# Design review: a two-helix minibinder against a Brevundimonas VapC-family toxin

The target is a type II toxin-antitoxin system VapC family toxin from Brevundimonas.

Target sequence: MTGYVIDASVFIAGLVEEDQTQTARALLIDAEVSGAVAPGHVLLEVMNGLLMKERRGFIDRAYREEALNRFLGYGLRLDTARQPGAAHRRTMDLADRHGLTVYDAAYLELAQREGLVLGSLDKALRRAALALGVDIAPR

Starting binder, 64 residues: SKAEEFAKKVLEYFDNKLKELIKEYGGSPEFSEELSKLLEHKERSFRIFVPGAVYDDEYRKRKQ

Backbone model:
Amino acid sequence: MTGYVIDASVFIAGLVEEDQTQTARALLIDAEVSGAVAPGHVLLEVMNGLLMKERRGFIDRAYREEALNRFLGYGLRLDTARQPGAAHRRTMDLADRHGLTVYDAAYLELAQREGLVLGSLDKALRRAALALGVDIAPR
Amino acid sequence: SKAEEFAKKVLEYFDNKLKELIKEYGGSPEFSEELSKLLEHKERSFRIFVPGAVYDDEYRKRKQ
Repeated sequence: MTGYVIDASVFIAGLVEEDQTQTARALLIDAEVSGAVAPGHVLLEVMNGLLMKERRGFIDRAYREEALNRFLGYGLRLDTARQPGAAHRRTMDLADRHGLTVYDAAYLELAQREGLVLGSLDKALRRAALALGVDIAPR
Repeated sequence: SKAEEFAKKVLEYFDNKLKELIKEYGGSPEFSEELSKLLEHKERSFRIFVPGAVYDDEYRKRKQ
């Protein structure tokens, strides 16, 4: 299986101008073509990131709503159907080992389980991925 | 403008993907389905990201 696990940091950078916006957009375009997947909670993280950008004055309310609608149109598979068990235990173990939140560790667990590249701009998550031999994007 | 430069990069990316598709599927019965999928990806990429690039250009003008 080819493709990427994409976290909220990449989506937010692709939707709202930052230093890494051009790189994030290139990654998101390629990821949709090759296959983009994320844990189900990515929606809430993107919603919160856009809300904070508006509250801090980087975007206005109208743009926030347009950006959210554009995100909802992005071709993304959500990893939502699981039985309790090994995946949850792996996620907790990764969070413990790497000092991550459980929410961040879920991206790493998914990338490791599916053998996918982890797309993230989060330094702690990227560092944890590299320690596990999970390829990261952007490099 | 930076939005125009971005749009040109998106067009170039998809032109290259089309060349790859023709090389792999040209003359095959799967070609029209694969082309449809690629054009859908192209349309979504423009719809999702080009308006943001235009907004970024306009925001920079207001900040100067």

Every structure and every ranking below was computed; nothing was measured in an experiment, so better and worse here mean predicted interface quality.

## Trial 1: G52Q

The mutation G52Q, in the binder's second helix, was far superior to the starting design by the score, and it became the reference. Glycine has no side chain, and G52 had only grazed the target's R25, Y63 and R70. In the model, the side chain of Q52 hydrogen-bonded to the backbone of the target's G14 and rested against R25 and R70. A polar side chain probably suited this polar, charged patch better than none.

Other contacts moved too. Binder F6 reached the target's Q22, K9 hydrogen-bonded to that same residue, and K17 formed a salt bridge with D30. In exchange, binder R44, S45 and I48 lost some packing against E32, I29 and Y74.

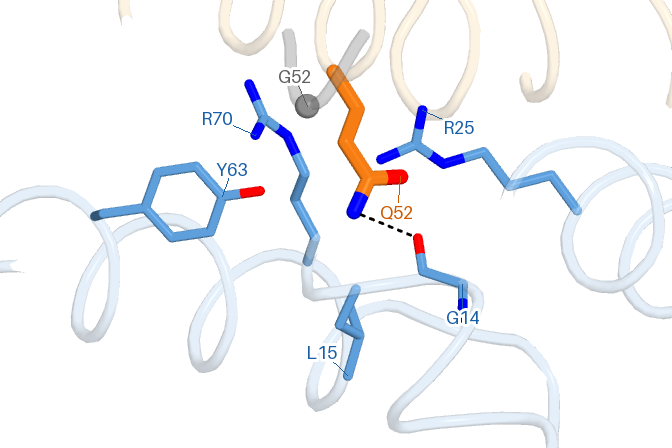
Close-up of G52Q, with the old side chain in gray, the new one in orange and the target's G14, L15, R25, Y63 and R70 in blue. The close-ups each come from a single predicted structure, whose polar contacts are dashed; some don't hold up in repeat predictions, and the text doesn't count them.

## Trial 2: R60K

R60K, near the end of the second helix, was far inferior to the reference by the score, so R60 stayed. In the reference, R60 formed a salt bridge with E17, an acidic residue in a target loop. The replacement kept the positive charge, yet K60 had no lasting contact with the target in the model. Binder R44 also lost its side-chain hydrogen bond to the backbone of the target's G73. The likeliest reason for the drop is the lost charge pair with E17: a positive charge at this position seems to help only if it actually engages the acid.

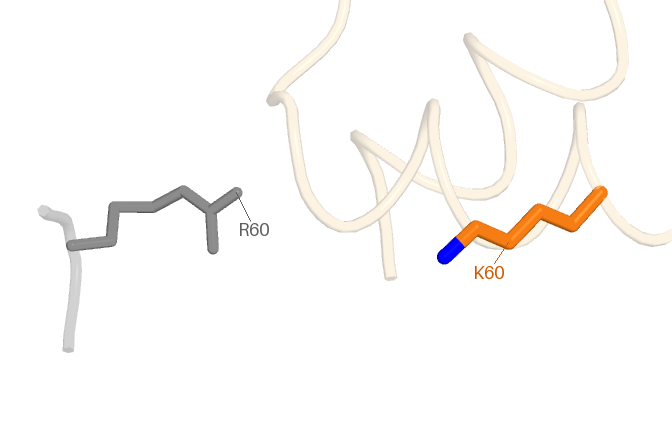
Close-up of R60K, with the old binder laid onto the new pose and no target residue close enough to be drawn.

## Trial 3: F49Y

By the score, F49Y came out far inferior, and the reference was unchanged. F49 sits in the second helix, where it packed against the target's R25, L28, I29 and Y74. Y49 kept R25 and I29 but lost L28 and Y74. The mutation adds one hydroxyl to the same aromatic ring, which makes the side chain slightly more polar. The thinner packing points the same way as the ranking, but it hardly accounts for so large a drop, and the contacts leave much of it unexplained.

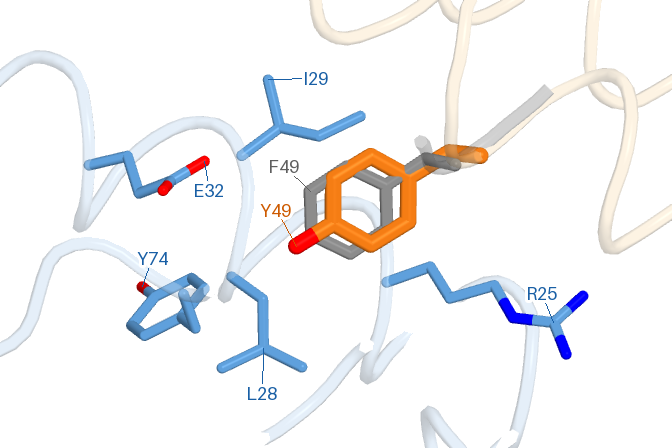
Close-up of F49Y beside the target's R25, L28, I29, E32 and Y74.

## Trial 4: R44Y + Y55F

This pair of second-helix mutations, R44Y and Y55F, was inferior to the reference by the score and was not kept. R44 had held the target's E32 in a salt bridge and hydrogen-bonded through its side chain to the backbone of G73. Y44 kept the hydrogen bond and lay against E32, but an uncharged tyrosine cannot form the salt bridge. F55 still packed on the target's Y63 and E66, just as Y55 had, and binder H41 gained a hydrogen bond to E32.

The missing charge pair is a plausible cause. Because the two changes were made together, though, the share owed to Y55F is unknown.

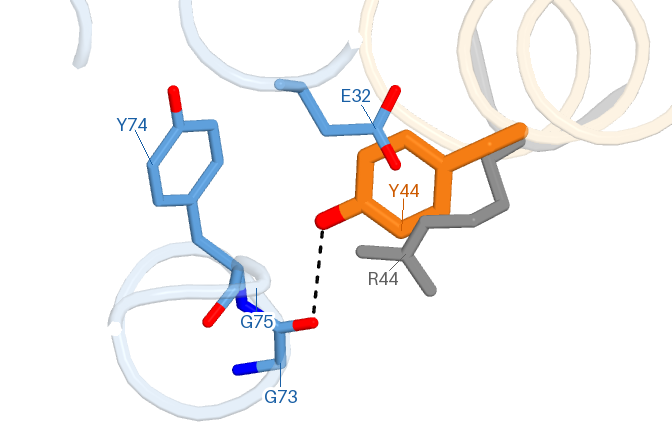
Close-up of R44Y beside the target's E32, G73, Y74 and G75.

## Trial 5: Y13F + R44L

Y13F, in the first helix, was combined with R44L in the second, and the result was far inferior by the score. The reference carried on unchanged. F13 kept the packing of Y13 against the target's I29, D30 and V33 but lost its hydrogen bond to D30. L44 still touched E32, without the salt bridge or the hydrogen bond to the backbone of G73.

There were gains: binder H41 hydrogen-bonded to E32, and I48 packed on G73 and Y74. Binder F6, however, lost Q22 and I29. Both mutations removed polar groups that had been paired with the target, which may explain the result, but the trial cannot divide the loss between them.

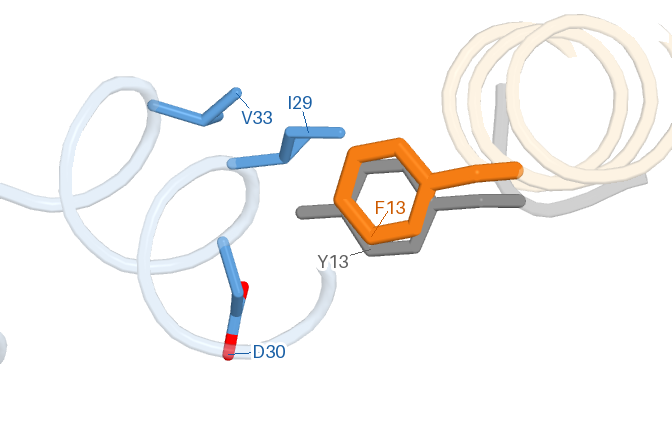
Close-up of Y13F beside the target's I29, D30 and V33.

## Trial 6: H41A + R60K

H41A and R60K, both in the second helix, were together inferior to the reference by the score, so neither was adopted. A41 still touched the target's E32 and V33, as H41 had, though with a much smaller side chain. This time K60 did keep the salt bridge with E17.

Around them, binder K2 formed its own salt bridge with E17, L38 packed on V33 and R44 packed on E32, while F6 lost Q22. On paper the contacts look nearly intact, so they do not explain the lower ranking. Nor can it be assigned to either mutation.

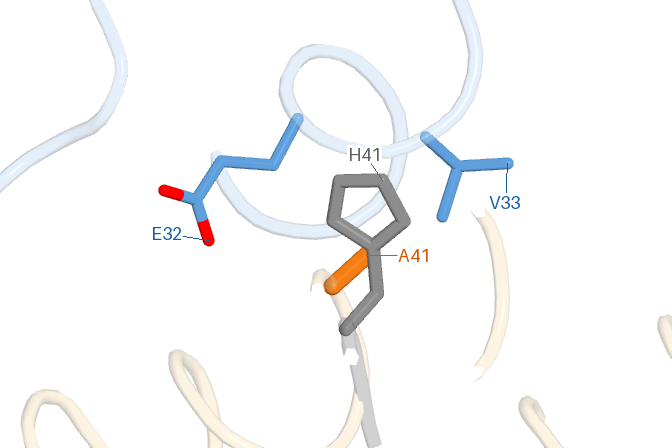
Close-up of H41A beside the target's E32 and V33.

## Trial 7: K9R + Y55K

With K9R in the first helix and Y55K in the second, the design was far inferior by the score, and the reference held. K9 had hydrogen-bonded to the target's Q22; R9, with the same charge, only grazed Q22, T23 and A26. Y55 had packed on the target's Y63 and E66, whereas K55 lost Y63 and made only marginal contact with E66.

Replacing an aromatic ring with a flexible, charged chain probably cost the packing on Y63. The weakened contact at position 9 may have contributed as well.

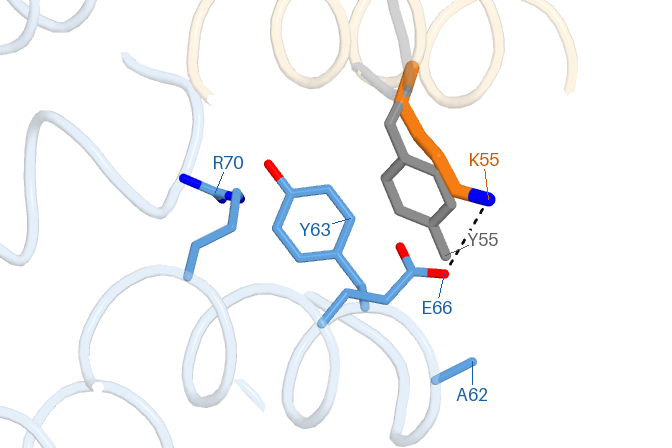
Close-up of Y55K beside the target's A62, Y63, E66 and R70.

## Trial 8: K9Q + Y13R

K9Q and Y13R, both in the first helix, gave a design far inferior to the reference by the score. It was set aside. Q9 kept the hydrogen bond to the target's Q22. R13 exchanged the hydrogen bond of Y13 to D30 for a salt bridge with the same residue and packed on A26, but it lost I29 and V33. Binder F6 also let go of Q22.

A charged side chain is a poor substitute for an aromatic one beside apolar isoleucine and valine, and the new salt bridge apparently did not make up for that. Since K9Q came along, this remains an inference.

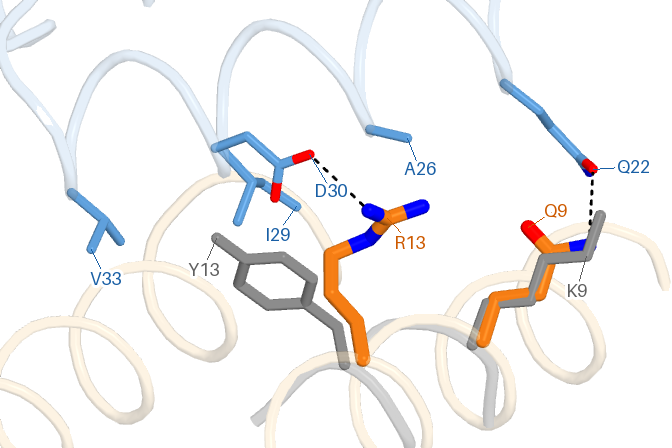
Close-up of Y13R and K9Q beside the target's Q22, A26, I29, D30 and V33.

## Trial 9: Y13G + F14Y

The adjacent first-helix mutations Y13G and F14Y were far inferior by the score, leaving the reference as it was. Y13 had packed on the target's I29, D30 and V33 and hydrogen-bonded to D30, while F14 had packed on I29 and V33. For the mutant, the model did not place either residue reliably against the target, so there are no new contacts to interpret. Glycine removes the whole side chain of Y13, which could account for much of the loss, but the effect of F14Y cannot be separated out.

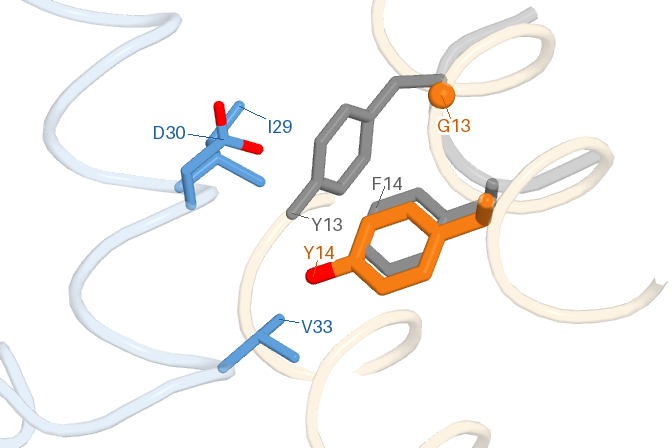
Close-up of Y13G and F14Y beside the target's I29, D30 and V33.

## Trial 10: Y59N

Y59N, late in the second helix, proved far inferior to the reference by the score, and Y59 was retained. Y59 had packed on the target's D60 and Y63, and its side chain had hydrogen-bonded to the backbone of D60. The model gave N59 no dependable position at the interface. Asparagine is polar but small and has no ring, so it probably could not replace the aromatic packing. As the only mutation in the trial, it carries the whole effect.

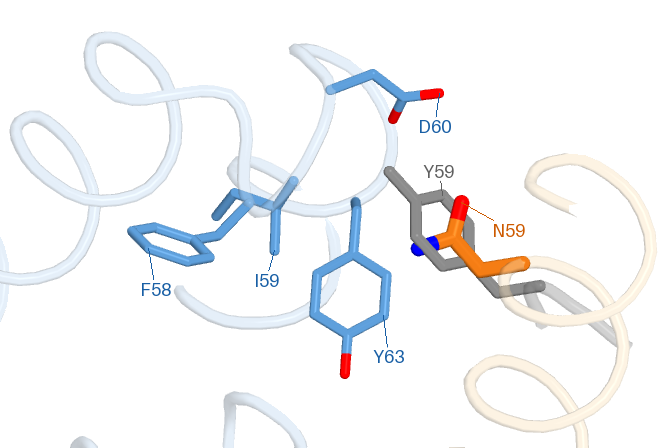
Close-up of Y59N beside the target's F58, I59, D60 and Y63.

## Trial 11: R60H

R60H was far inferior by the score, and the reference again kept its arginine. H60 stayed in touch with the target's E17, packing on it and hydrogen-bonding to it, but the salt bridge made by R60 was gone. Binder R44 gained packing on E32, and S45 gained packing on I29. Histidine is largely uncharged at neutral pH, so the weaker charge pairing with E17 is the probable reason.

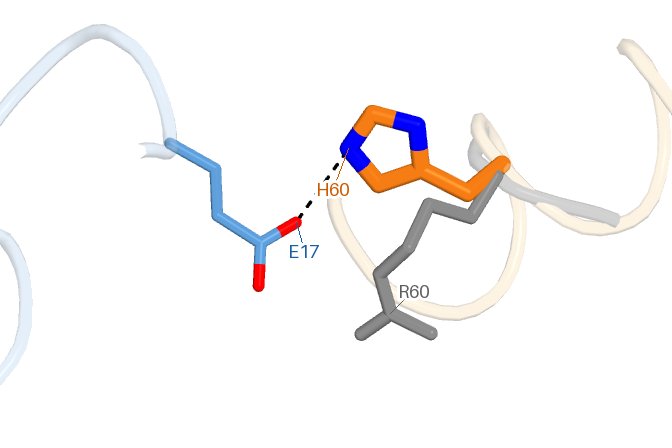
Close-up of R60H beside the target's E17.

## Trial 12: S45A + Q52A

The second-helix mutations S45A and Q52A were together superior to the reference by the score, and the design carrying both became the new reference. S45 had only brushed the target's I29; A45 packed on it. A52 gave up the hydrogen bond of Q52 to the backbone of G14 and its contact with R25, keeping only R70. Binder V10 also came to pack on I29.

Exchanging a polar hydroxyl for a methyl group next to an isoleucine is a reasonable explanation for a gain. Whether Q52A helped, or was merely tolerated, cannot be told from this pair.

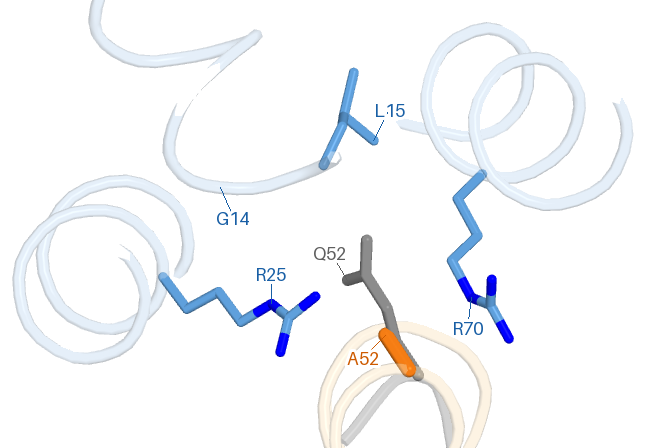
Close-up of Q52A beside the target's G14, L15, R25 and R70.

## Trial 13: A7V

A7V, in the first helix, was level with the reference by the score and was not carried forward. Neither A7 nor V7 had a steady contact with the target. In the model, binder F6 and V10 lost their packing on I29, and R60 no longer packed on E17. Those shifts did not register in the ranking, and the contacts do not show why.

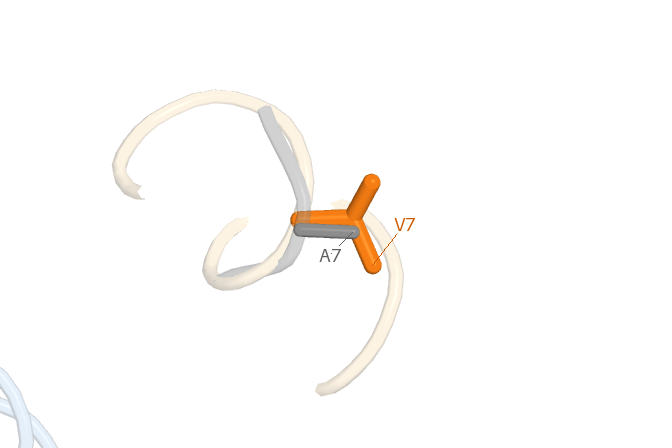
Close-up of A7V, with no target residue close enough to be drawn.

## Trial 14: F49Q + P51G

F49Q and P51G, close together in the second helix, made a design superior to the reference by the score, and it took over as the reference. F49 had packed on the target's R25, L28, I29 and Y74, whereas Q49 touched only I29. P51 had barely met R70, while the backbone of G51 hydrogen-bonded to it.

That new hydrogen bond to a charged target residue may have outweighed the lost packing. The two mutations were not tested apart, so neither can be called the source of the gain.

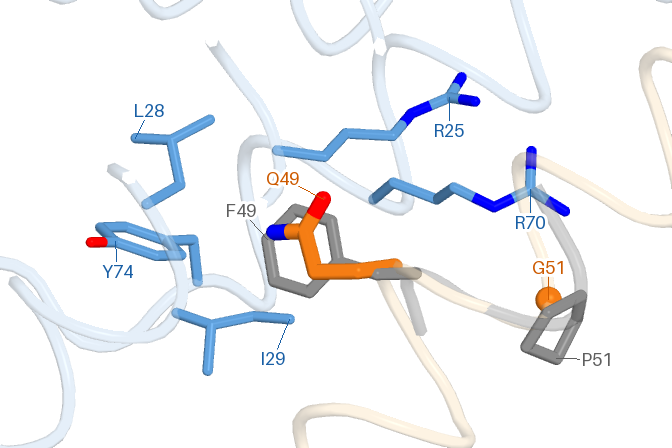
Close-up of F49Q and P51G beside the target's R25, L28, I29, R70 and Y74.

## Trial 15: D56R + R60W

D56R and R60W, both in the second helix, were inferior to the reference by the score, and both were dropped. D56 had formed a salt bridge with the target's R25 and a hydrogen bond to Y63, while also packing on Y63 and E17 despite sharing E17's negative charge. R56 paired instead with E18, hydrogen-bonded through its side chain to the backbone of V16 and still packed on Y63. W60 had no steady contact, so the salt bridge of R60 with E17 was lost.

Elsewhere, the backbone of binder R47 hydrogen-bonded to R70 and Q49 reached L28, but A52 left R70. Losing two established charge pairs for one new one is a likely cause, though the trial cannot weigh them separately.

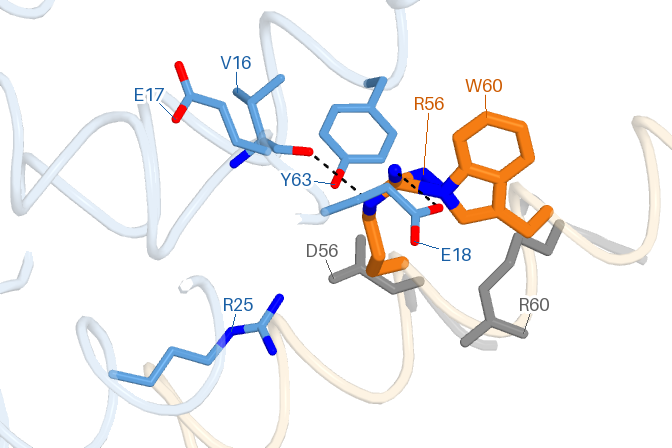
Close-up of D56R and R60W beside the target's V16, E17, E18, R25 and Y63.

## Trial 16: H41K

By the score, H41K was on a par with the reference, which remained in place. K41 packed on the target's E32 and V33 just as H41 had. Lysine brings a positive charge near the acidic E32, but the model showed no salt bridge, which fits the absence of any gain.

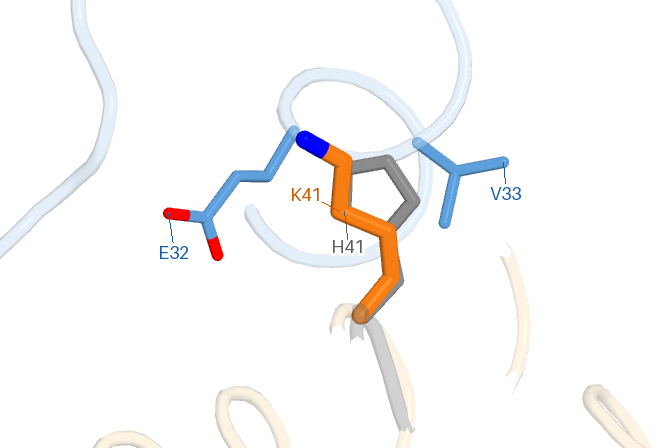
Close-up of H41K beside the target's E32 and V33.

## Trial 17: D56E

D56E was inferior to the reference by the score, so D56 stayed. E56 kept the negative charge and the salt bridge with the target's R25, but it lost the hydrogen bond to Y63 and the packing on Y63 and E17. The backbone of binder R47 gained a hydrogen bond to R70. Glutamate is one carbon longer than aspartate, and that extra length probably disturbed the fit beside Y63. Charge alone was not enough here.

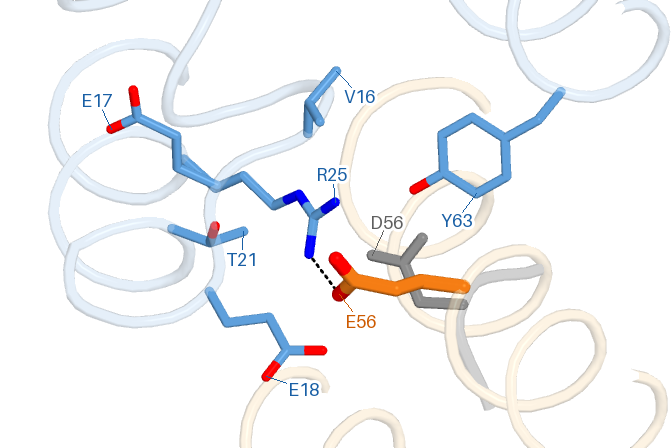
Close-up of D56E beside the target's V16, E17, E18, T21, R25 and Y63.

## Trial 18: Y13M + D56Y

Y13M in the first helix and D56Y in the second were jointly inferior by the score, and the reference stood. M13 packed on the target's A26 and I29 but lost V33 and all contact with D30, including the hydrogen bond. Y56 packed on Y63 without the salt bridge to R25.

Binder A52 also lost R70, and R60 lost its salt bridge with E17, while the backbone of R47 gained a hydrogen bond to R70. Both new side chains are uncharged and gave up polar pairings, which may explain the result, but their effects cannot be separated.

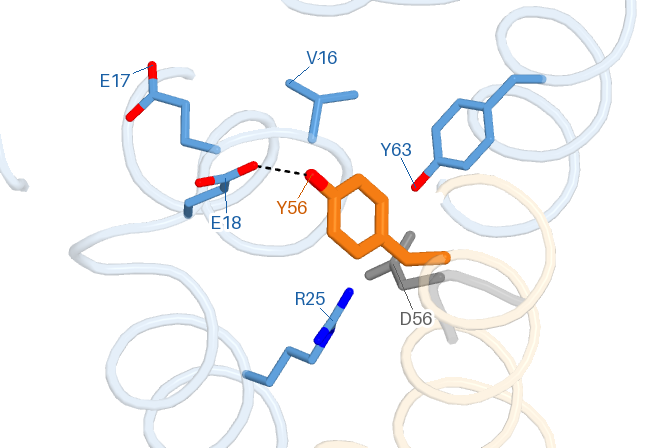
Close-up of D56Y beside the target's V16, E17, E18, R25 and Y63.

## The best design

The reference set in trial 14 was the best overall. It differs from the starting design by S45A, F49Q, P51G and G52A, and by the score it was far superior to that start, with a confidently predicted interface.

Final sequence: SKAEEFAKKVLEYFDNKLKELIKEYGGSPEFSEELSKLLEHKERAFRIQVGAAVYDDEYRKRKQ

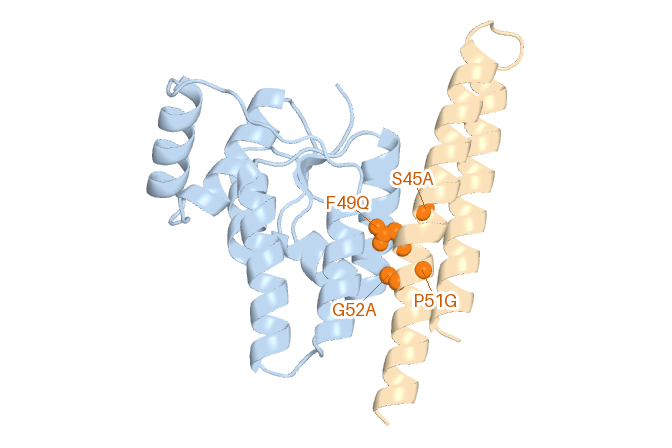
The whole final complex, with the target in pale blue, the binder in pale orange and the side chains that differ from the start shown as orange spheres.

## What this target wants from a binder

The predictions favor a binder that lays apolar and aromatic side chains along the target helix around I29 and V33, then surrounds them with well-paired charges. In the final model, binder F6, V10, Y13, F14 and A45 all pack on I29. Position 13 favors tyrosine, which combines a ring for I29 and V33 with a hydrogen bond to D30. Phenylalanine, arginine, glycine and methionine all ranked lower there, though always alongside a second mutation.

The clearest demand is at position 60, where arginine pairs with the target's E17. Lysine and histidine each failed to match it when tested alone. Position 56 favors aspartate, which pairs with R25 and also meets Y63; even glutamate ranked lower. Position 59 favors tyrosine against D60 and Y63. Arginine at 44, pairing with E32, and an aromatic residue at 55, packing on Y63, also look worth keeping, but the evidence for both comes from paired mutations.

Some positions are more forgiving. Position 41 accepted lysine in place of histidine, and position 7, away from the target, accepted valine. Near R70, glycine at 51 and a small or polar residue at 52 are compatible with the best rankings: glutamine clearly improved on glycine at 52, and alanine later served in a better design. Position 49 needs caution, since tyrosine ranked far lower than phenylalanine, yet glutamine was part of an improvement made together with P51G.

The predictions advise against removing a charge that already has a partner, against assuming that a residue of like charge will take over its contacts, and against placing a charged side chain where a ring packs on I29, V33 or Y63. Binder K2, F6, I48 and K63 also touch the target in the final model, but they were never mutated, so their importance remains untested.